The target was a threonine--tRNA ligase from Bacteroidota, an enzyme that attaches threonine to its tRNA; the sequence used may represent a single domain. The site comprised a stretch of strand and loop together with the neighbouring helices.

Target sequence: MLEHYAGKFPLWISPLQVKILPISDKFMDYCKEILTQLNSKGIRAEIDDRSEKIGRKIRDTELAHIPYMFVVGEKEMNEKAVSLRIQGKGDQGSIPVSEIIADMKKSILERI

Starting antibody Fv: VH: EVQLVESGGGLVQPGGSLRLSCAASGFTFDDYDMSWVRQAPGKGLEWVSVILISGGTYYADSVKGRFTISRHNSKNTLYLQMNSLRAEDTAVYYCARVYNGFDVWGQGTTVTVSS VL: DIVMTQSPSFLSASVGDRVTITCRASQGGPLMLVAWYQQKPGKAPKLLIYANRYLGSGVPSRFSGSGSGTEFTLTISSLQPEDFATYYCQQSGVSSPWTFGQGTKLEIK

Predicted structure:
């Protein structure tokens, strides 16, 4: 299984499926709202609430092999979106949270 | 102004090697995933490789094992080392920044693999 | 691998026309995301649409994208002289490899 993904963890097996990365603590309330939505759908997630630069948060999360990263700034908060990064693919763009959650649930149920 | 400029293309025999470079300017190079995309004469676009902010690298099956993507962040430069070149590798090679799609492209550098 | 098939491969249209180009993925997957690019002869491609429907920077609002699952469209609402080009779709939301469609050449009628 783990060898199957060349060191990447598939979504359904990962102990932590999403890391939420606020660009600053200004976005923390929105990140907690996202966390609540994810937890309510059975998606395992955490917020990186460290006072670190976003580049460091991204690098640390990638090296921990977490399948999905949600980067959150002003644009994302205002649009009810996240800037999505996927393990092995990198940046996917700013996408509404509801669309990502729907797709992740399908992926977990189908074990892909 | 955000710019990407490729170099290092040329004529090479099958089985040979070539190293492409892409000089980046006008943005914080370290903060972006970077990619190579190629286009054979008269053909469509083909993704070749990506290197992530973390340093992770990924390749199309057609080049895996022969090509190596790398970056030198302090020099704002992306590289593609191409080994064991084949006629089907003949193409214009583009360097691209990845940010909400492939949002910035260089002008390309031409690689011709011919006896 | 996921094959992206564009339809039509060639299109002839007049200035002012509404144009629709379709891209079909050979299979669906988790979070299927498609980008669209415009390429003029001798030039590098230019990003038009990312993540199915969001405009790239500086792209005119006459361009729009839609679609989900396995079928995606690019629409030009009122064709302009500068829009005659080749258009490519690209899937980016599933695991490797990333793939482009074969292209659609849009010519003046």
């Amino acid at each position: 299984m783990l060898e199957h993904y060349a060191g990447k963890f598939p979504l359904w097996i990962s102990p932590l499926q999403v890391k939420i990365l606020p660009i600053s603590d200004k976005f923390m309330d929105y990140c907690k709202e996202i966390l609540t939505q994810l937890n309510s759908k059975g998606i395992r997630a955490e917020i990186d609430d460290r006072s670190e630069k976003i580049g460091r948060k991204i690098r640390d999360t990638e090296l921990a092999h977490i399948p999905y990263m949600f980067v959150v700034g002003e644009k994302e908060m205002n649009e009810k979106a996240v800037s999505l990064r996927i393990q092995g693919k990198g940046d996917q763009g700013s996408i509404p949270v509801s669309e990502i959650i729907a797709d992740m649930k399908k992926s977990i149920l189908e074990r892909i | 102004e955000v710019q990407l400029v490729e170099s290092g293309g040329g004529l090479v025999q099958p089985g040979g090697s070539l190293r492409l470079s892409c000089a980046a300017s006008g943005f914080t190079f370290d903060d972006y995933d970077m990619s190579w995309v190629r286009q054979a004469p008269g053909k469509g676009l083909e993704w070749v490789s990506v290197i992530l902010i973390s340093g992770g690298t990924y390749y199309a099956d057609s080049v895996k094992g022969r090509f190596t993507i790398s970056r030198h962040n302090s020099k704002n430069t992306l590289y593609l080392q191409m080994n064991s070149l084949r006629a089907e590798d003949t193409a214009v090679y583009y360097c691209a920044r990845v940010y909400n799609g492939f949002d910035v492209w260089g002008q390309g550098t031409t690689v011709t693999v011919s006896s | 691998d996921i094959v992206m098939t564009q339809s039509p491969s060639f299109l002839s249209a007049s200035v002012g026309d509404r144009v629709t180009i379709t891209c079909r993925a050979s299979q669906g997957g988790p979070l299927m995301l498609v980008a669209w690019y415009q390429q003029k002869p001798g030039k590098a491609p230019k990003l038009l649409i990312y993540a199915n429907r969001y405009l790239g920077s500086g792209v005119p609002s006459r361009f729009s994208g839609s679609g989900s699952g396995t079928e995606f469209t690019l629409t030009i609402s009122s064709l302009q002289p500068e829009d005659f080009a080749t258009y490519y779709c690209q899937q980016s939301g599933v695991s490797s490899p990333w793939t482009f469609g074969q292209g659609t050449k849009l010519e003046i009628k």

All structures and binding outcomes were computational predictions, and none was tested by experiment. Numbering is sequential along each chain. Binder residues carry the prefix VH or VL, and unprefixed residues belong to the target.

In the starting model, VH and the VL CDR-L3 loop lay along target R85 to G93, while CDR-L1 and CDR-L2 met Y68, L84, I95 and the helix bearing E99 and D103. Each step was compared with the baseline, the best design up to that point.

Step 1 introduced VL Y54D in CDR-L2, where the tyrosine rested on target P96. It was predicted to be a large loss for binding. No reliable complex was obtained, but a carboxylate placed near target E99 may have been repelled.

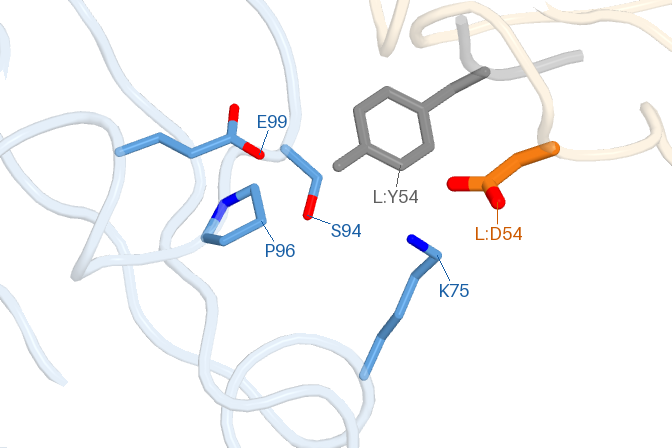
VL Y54D near target S94, P96 and E99, with the old side chain in gray, the new one in orange and target residues in blue. Only one of the repeated predictions is pictured each time, with dashes for its possible hydrogen bonds; only those that persist from model to model count as bonds in the text.

Step 2 tested VH L52K in CDR-H2, replacing a leucine that lay against target G90. The prediction flagged it as probably far looser than the baseline. The docking was too uncertain to interpret, although a lysine would plausibly be unwelcome so close to the positive charges of target R85 and K89.

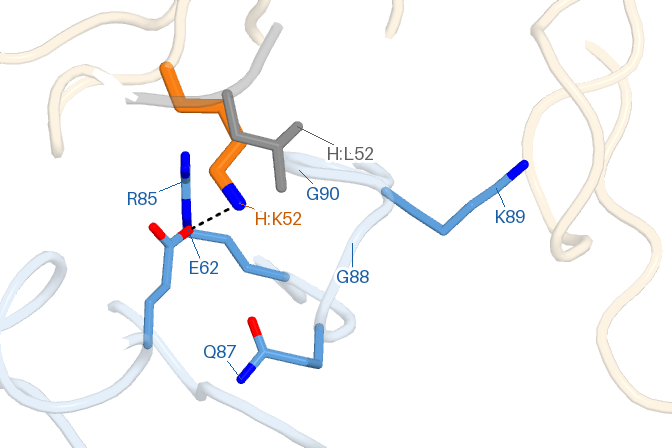
VH L52K with target E62, R85 and Q87 to G90.

Step 3 made VH D33N in CDR-H1. The aspartate formed a salt bridge with target R85 and a hydrogen bond to the backbone of D91. The computed call was much worse, and the model settled on no dependable pose. Asparagine retains the size of aspartate but not its charge, which suggested that the pairing with R85 mattered.

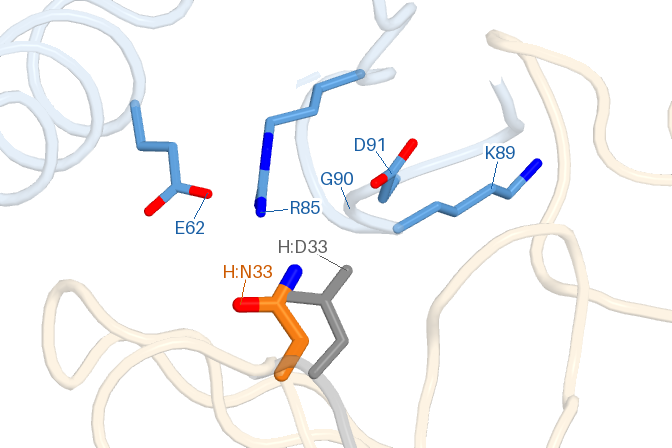
VH D33N with target R85, K89, G90 and D91.

Step 4 returned to the tyrosine on target P96 with VL Y54T. The predicted effect on binding was about neutral, and the baseline was kept. The threonine made no stable contact, and VH N100 lost its backbone hydrogen bond to D91. The ring thus seemed dispensable, and the result of step 1 more likely reflected the added charge.

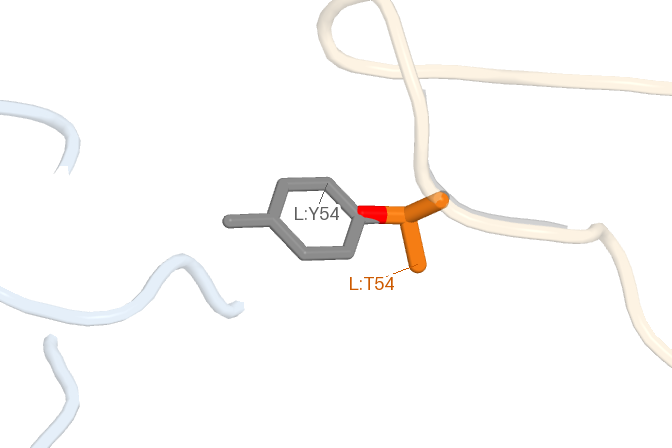
VL Y54T, with the earlier binder superimposed on the new pose and no target residue close enough to show.

Step 5 introduced VH I53P in CDR-H2, where the isoleucine packed against target I58. This was modelled as a large loss for binding. The proline only grazed R85, and the bond from VH N100 to D91 disappeared. Proline probably removed a useful hydrophobic contact and may also have constrained the loop.

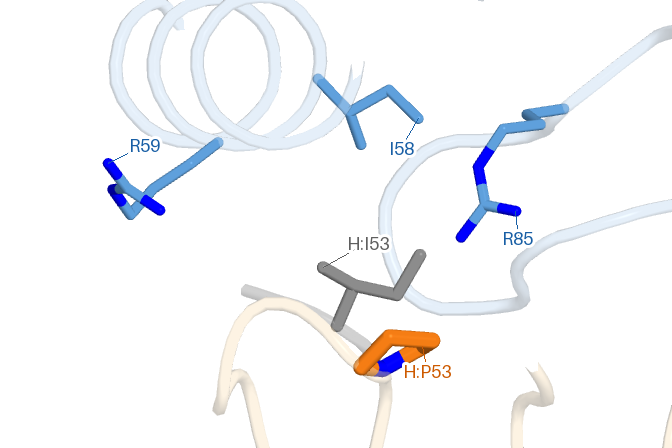
VH I53P with target I58, R59 and R85.

Step 6 combined VH N100L with VL P30Y, L31K and M32K. VH N100 in CDR-H3 bonded through its backbone to target D91 and lay on G93. In CDR-L1, VL P30 touched I112, VL L31 packed against Y68, L84 and D103 with a backbone bond to the latter, and VL M32 had no steady partner. The set was predicted to bind far more weakly, and it yielded no credible pose. Lysine in the largely hydrophobic site of VL L31 was one possible cause, but no mutation was isolated.

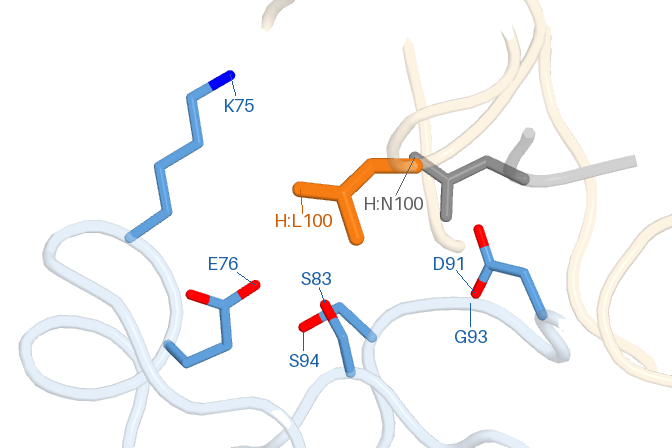
VH N100L, one of the step 6 mutations, with target S83, D91, G93 and S94.

Step 7 tested VH Y99K in CDR-H3, where the tyrosine hardly reached target D91. The computed call was better, and the variant became the baseline. The lysine packed against D91 and formed a salt bridge with it, the likely source of the gain. CDR-L1 also picked up contacts with L11, I100 and S107, while VH N100 lost its bond to D91 and packing on G90 and G93 was reduced.

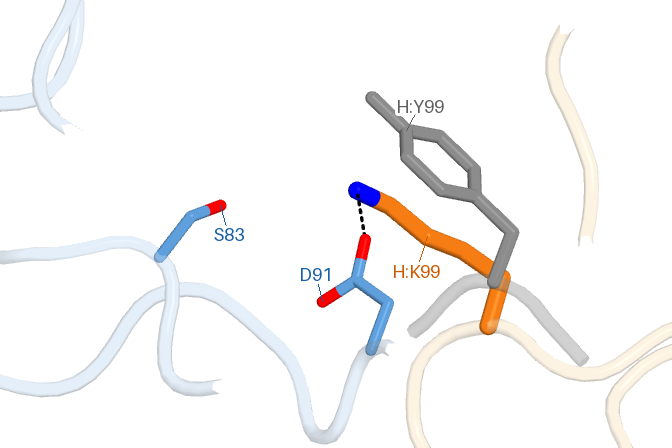
VH Y99K with target S83 and D91.

Step 8 combined VH L52K and K99N with VL L31F and S96E. In the baseline, VH L52 lay on target G88 and K89, VH K99 paired with D91, VL L31 packed against Y68, L84, I100 and D103, and the VL S96 backbone bonded to K89. The predicted effect on binding was strongly negative, with no trustworthy pose. VH L52K had been damaging alone and might have sufficed, though the new salt bridge was also removed.

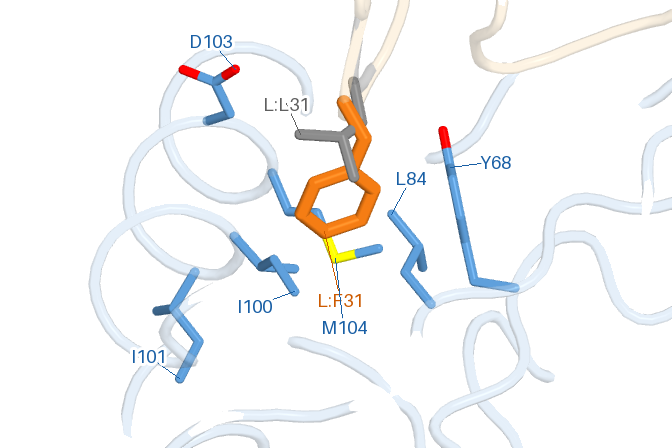
VL L31F, superimposed on the baseline pose, with target Y68, L84, I100, D103 and M104.

Step 9 made VH D33L, replacing the aspartate that held target R85 and the D91 backbone. It was predicted to be a large loss for binding. The leucine settled against K89 and G90, and CDR-H2 gained contacts with E62, but VH K99 lost its salt bridge to D91. The new packing evidently did not compensate for the missing charge pairs.

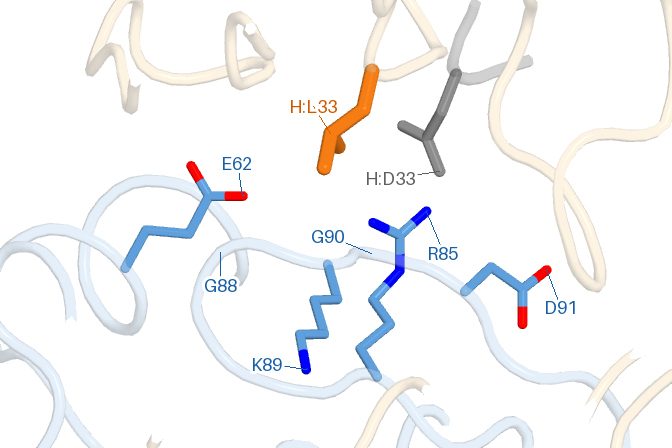
VH D33L with target R85, K89, G90 and D91.

Step 10 replaced the same partner of R85 and D91 through VH D33W. The model flagged it as probably much looser than the baseline and could not place the binder with confidence. Bulk may have contributed, but the feature shared with asparagine and leucine was the absence of a negative charge.

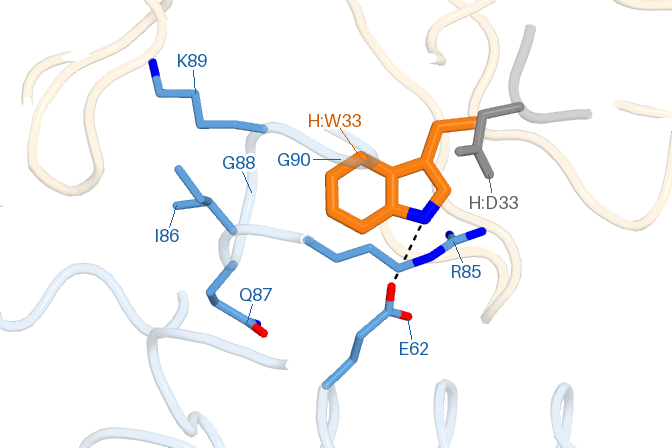
VH D33W with target E62 and R85 to G90.

Step 11 introduced VL L33Y in CDR-L1, where the leucine packed against target Q92 and I95. The predicted call was better, and the mutation was carried forward. The tyrosine kept those contacts, reached L84 and hydrogen-bonded to D103. The pose shifted, bringing VH I53 back onto I58 and VH K99 into a hydrogen bond with S83. A larger ring with a polar tip appeared to suit this hydrophobic patch with an acidic edge.

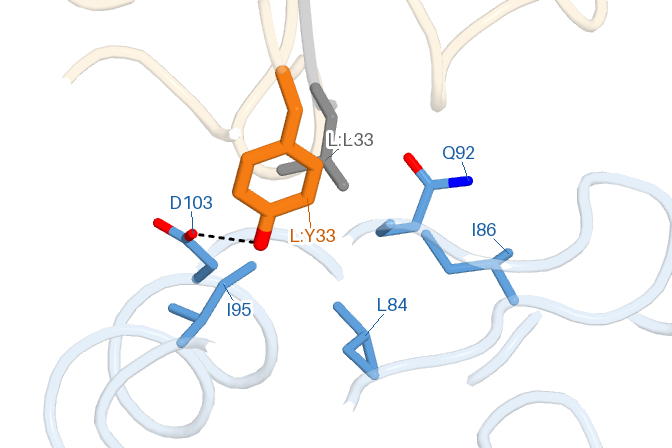
VL L33Y with target L84, Q92, I95 and D103.

Step 12 tested VL G93N in CDR-L3, where the glycine only brushed target I86, K89 and Q92. The computed effect on binding was roughly neutral, so it was not adopted. The new residue bonded to K89 through its backbone and VH Y58 bonded to Q87, but hydrogen bonds from CDR-H3 to S83 and D91 were lost. Gains and losses may have cancelled.

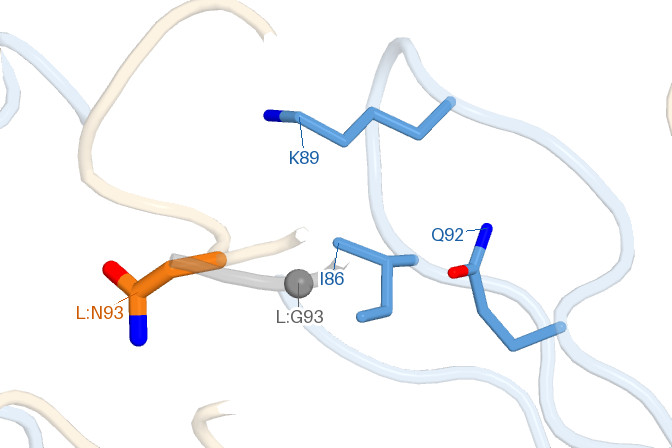
VL G93N with target I86, K89 and Q92.

Step 13 combined VH S54G and G101R with VL G93A and W98F. VH S54 packed against target E62, whereas the others made only marginal contact: VH G101 with D91, VL G93 with I86, K89 and Q92, and VL W98 with K89 and D91. Together they were a predicted gain for binding and formed the new baseline.

In the shifted pose, VH R101 made a backbone-to-backbone hydrogen bond with D91 and both packed against and bonded to Q92. The VL A93 backbone bonded to K89, and VL F98 packed against that lysine. VH G54 barely met the target, but VH L52 and Y58 now engaged E62, while VH K99 lost its links to S83 and D91. A closer fit along K89 to Q92 was a plausible explanation, though no single mutation could be credited.

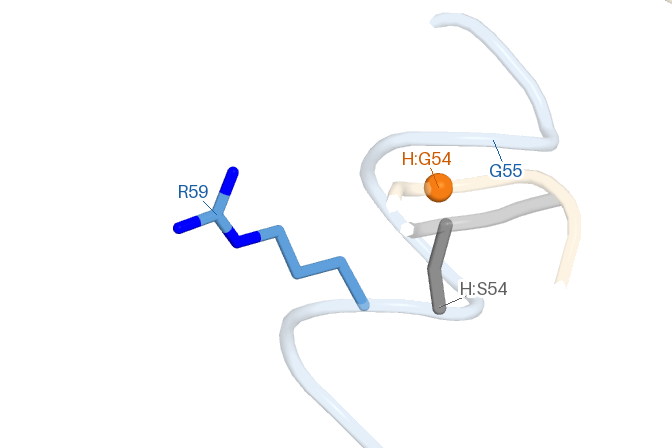
VH S54G with target G55 and R59, the earlier binder superimposed on the new pose.

Step 14 made VL L31S. The leucine by then sat among target Y68, L84, I100, D103 and M104, with a backbone bond to D103. The variant was predicted to bind more loosely than the baseline. Serine offered only a hydrogen bond to Y68, and VL P30 and V94 lost contacts with Y68 and P67, respectively. The small polar side chain probably left the pocket unfilled.

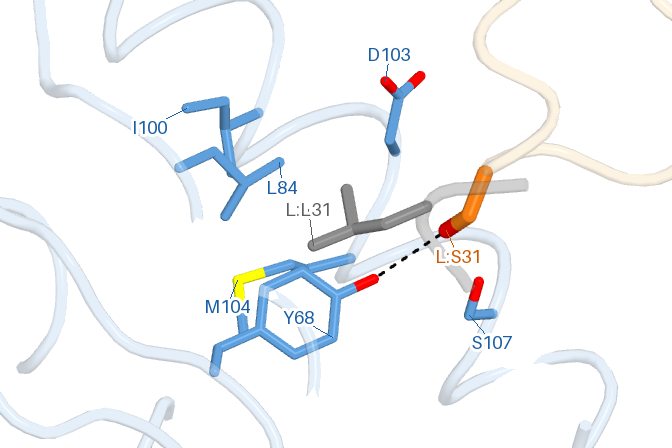
VL L31S with target Y68, L84, I100, D103 and M104.

Step 15 combined VH D33Y and L52I with VL L31A and P97G. These replaced, in order, the partner of target R85 and D91, a leucine on E62, the pocket-filling leucine and a proline that grazed K89. The computed call was far worse, and no reliable pose emerged. Losing VH D33 and VL L31 together was consistent with earlier declines, but their shares could not be separated.

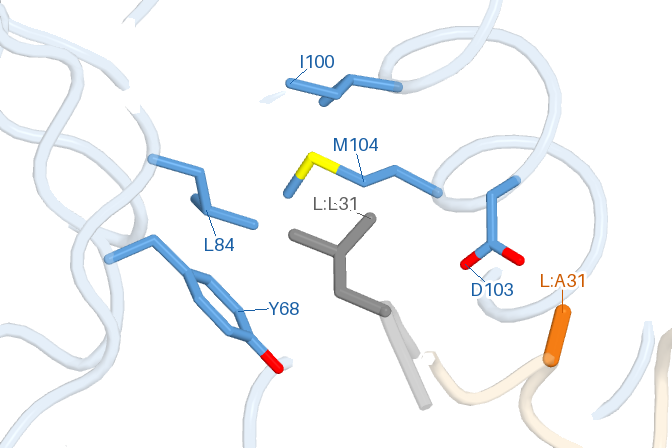
VL L31A, superimposed on the baseline pose, with target Y68, L84, I100, D103 and M104.

Step 16 tested VH N100L alone, at the residue that bonded through its backbone to target D91 and lay on G93. The predicted effect on binding was negative. Leucine kept the backbone bond but not the G93 contact. VL P30 lost its packing on S107 and VL L31 its bond to D103, although VL Y33 regained a bond to D103. Asparagine may have fitted the exposed target backbone better; the contacts did not explain the more distant changes.

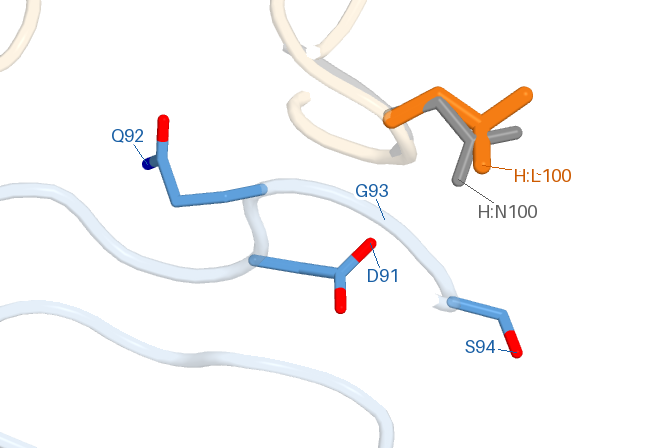
VH N100L with target D91 to S94.

Step 17 combined VH L52A with VL L31I, A93S and S96T. VH L52 lay on target E62, VL L31 filled its pocket, and VL A93 and S96 bonded to K89 through their backbones. The set was modelled as a loss for binding. Both bonds to K89 survived, but VH A52 scarcely touched E62 or R85, and VL I31 reached only Y68 and M104. Reduced packing at either position could have been responsible.

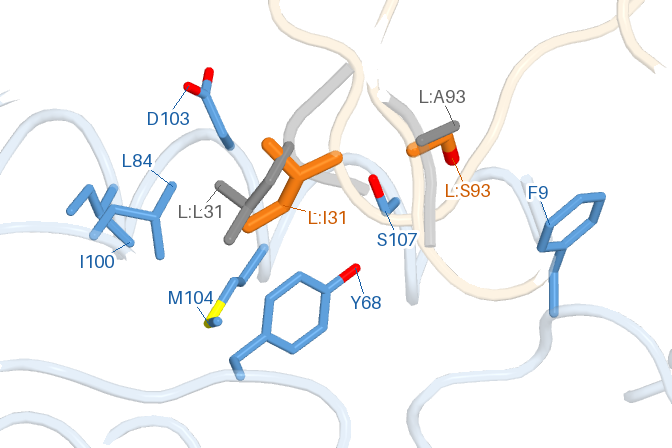
VL L31I and A93S, with target residues including Y68, L84, I100, D103 and M104.

Step 18 combined VH N100D with VL L31N, Y50S and Y54L. VH N100 contacted target D91 and G93, VL L31 occupied the pocket, framework residue VL Y50 lay on G93, and VL Y54 hydrogen-bonded to E99. The prediction flagged the set as probably far looser than the baseline. VH D100 kept its contacts but placed a like charge beside D91, VL N31 only bonded to Y68, and VL S50 and L54 were nearly out of reach of the target. Repulsion and lost packing may both have contributed.

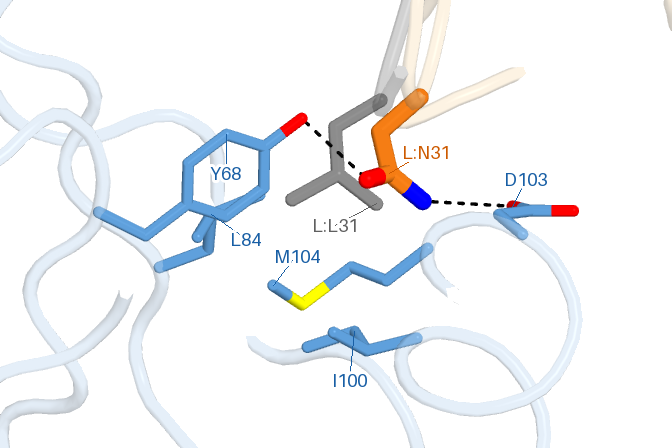
VL L31N with target Y68, L84, I100, D103 and M104.

The best design overall was that of step 13, carrying VH S54G, Y99K and G101R and VL L33Y, G93A and W98F. It was predicted to bind far better than the starting design, and its interface was modelled with confidence.

Final antibody Fv: VH: EVQLVESGGGLVQPGGSLRLSCAASGFTFDDYDMSWVRQAPGKGLEWVSVILIGGGTYYADSVKGRFTISRHNSKNTLYLQMNSLRAEDTAVYYCARVKNRFDVWGQGTTVTVSS VL: DIVMTQSPSFLSASVGDRVTITCRASQGGPLMYVAWYQQKPGKAPKLLIYANRYLGSGVPSRFSGSGSGTEFTLTISSLQPEDFATYYCQQSAVSSPFTFGQGTKLEIK

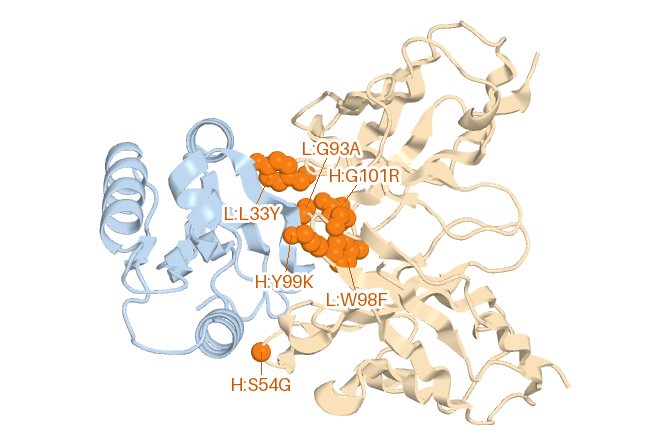
The final complex, with the target in pale blue, the binder in pale orange and the side chains that differ from the start as orange spheres.

For this target, the predictions favored aspartate at VH 33, opposite R85, and leucine at VL 31, in the pocket formed by Y68, L84, I100 and M104. They also favored tyrosine at VL 33, over L84 and I95, and retention of the hydrophobic VH L52 and I53, beside E62 and I58. Along K89 to G93, the preferred arrangement relied heavily on backbone hydrogen bonds, with asparagine at VH 100 and, supported only as a group, arginine at VH 101, alanine at VL 93 and phenylalanine at VL 98. Lysine was preferred to tyrosine at VH 99, although its salt bridge to D91 did not persist in the final model. Target E99 paired with VL R53, while VL 54 tolerated threonine in the starting design.

The predictions argued against uncharged residues at VH 33, a small polar residue at VL 31, lysine at VH 52, proline at VH 53, leucine at VH 100, and acidic side chains near target E99 or, less certainly, D91.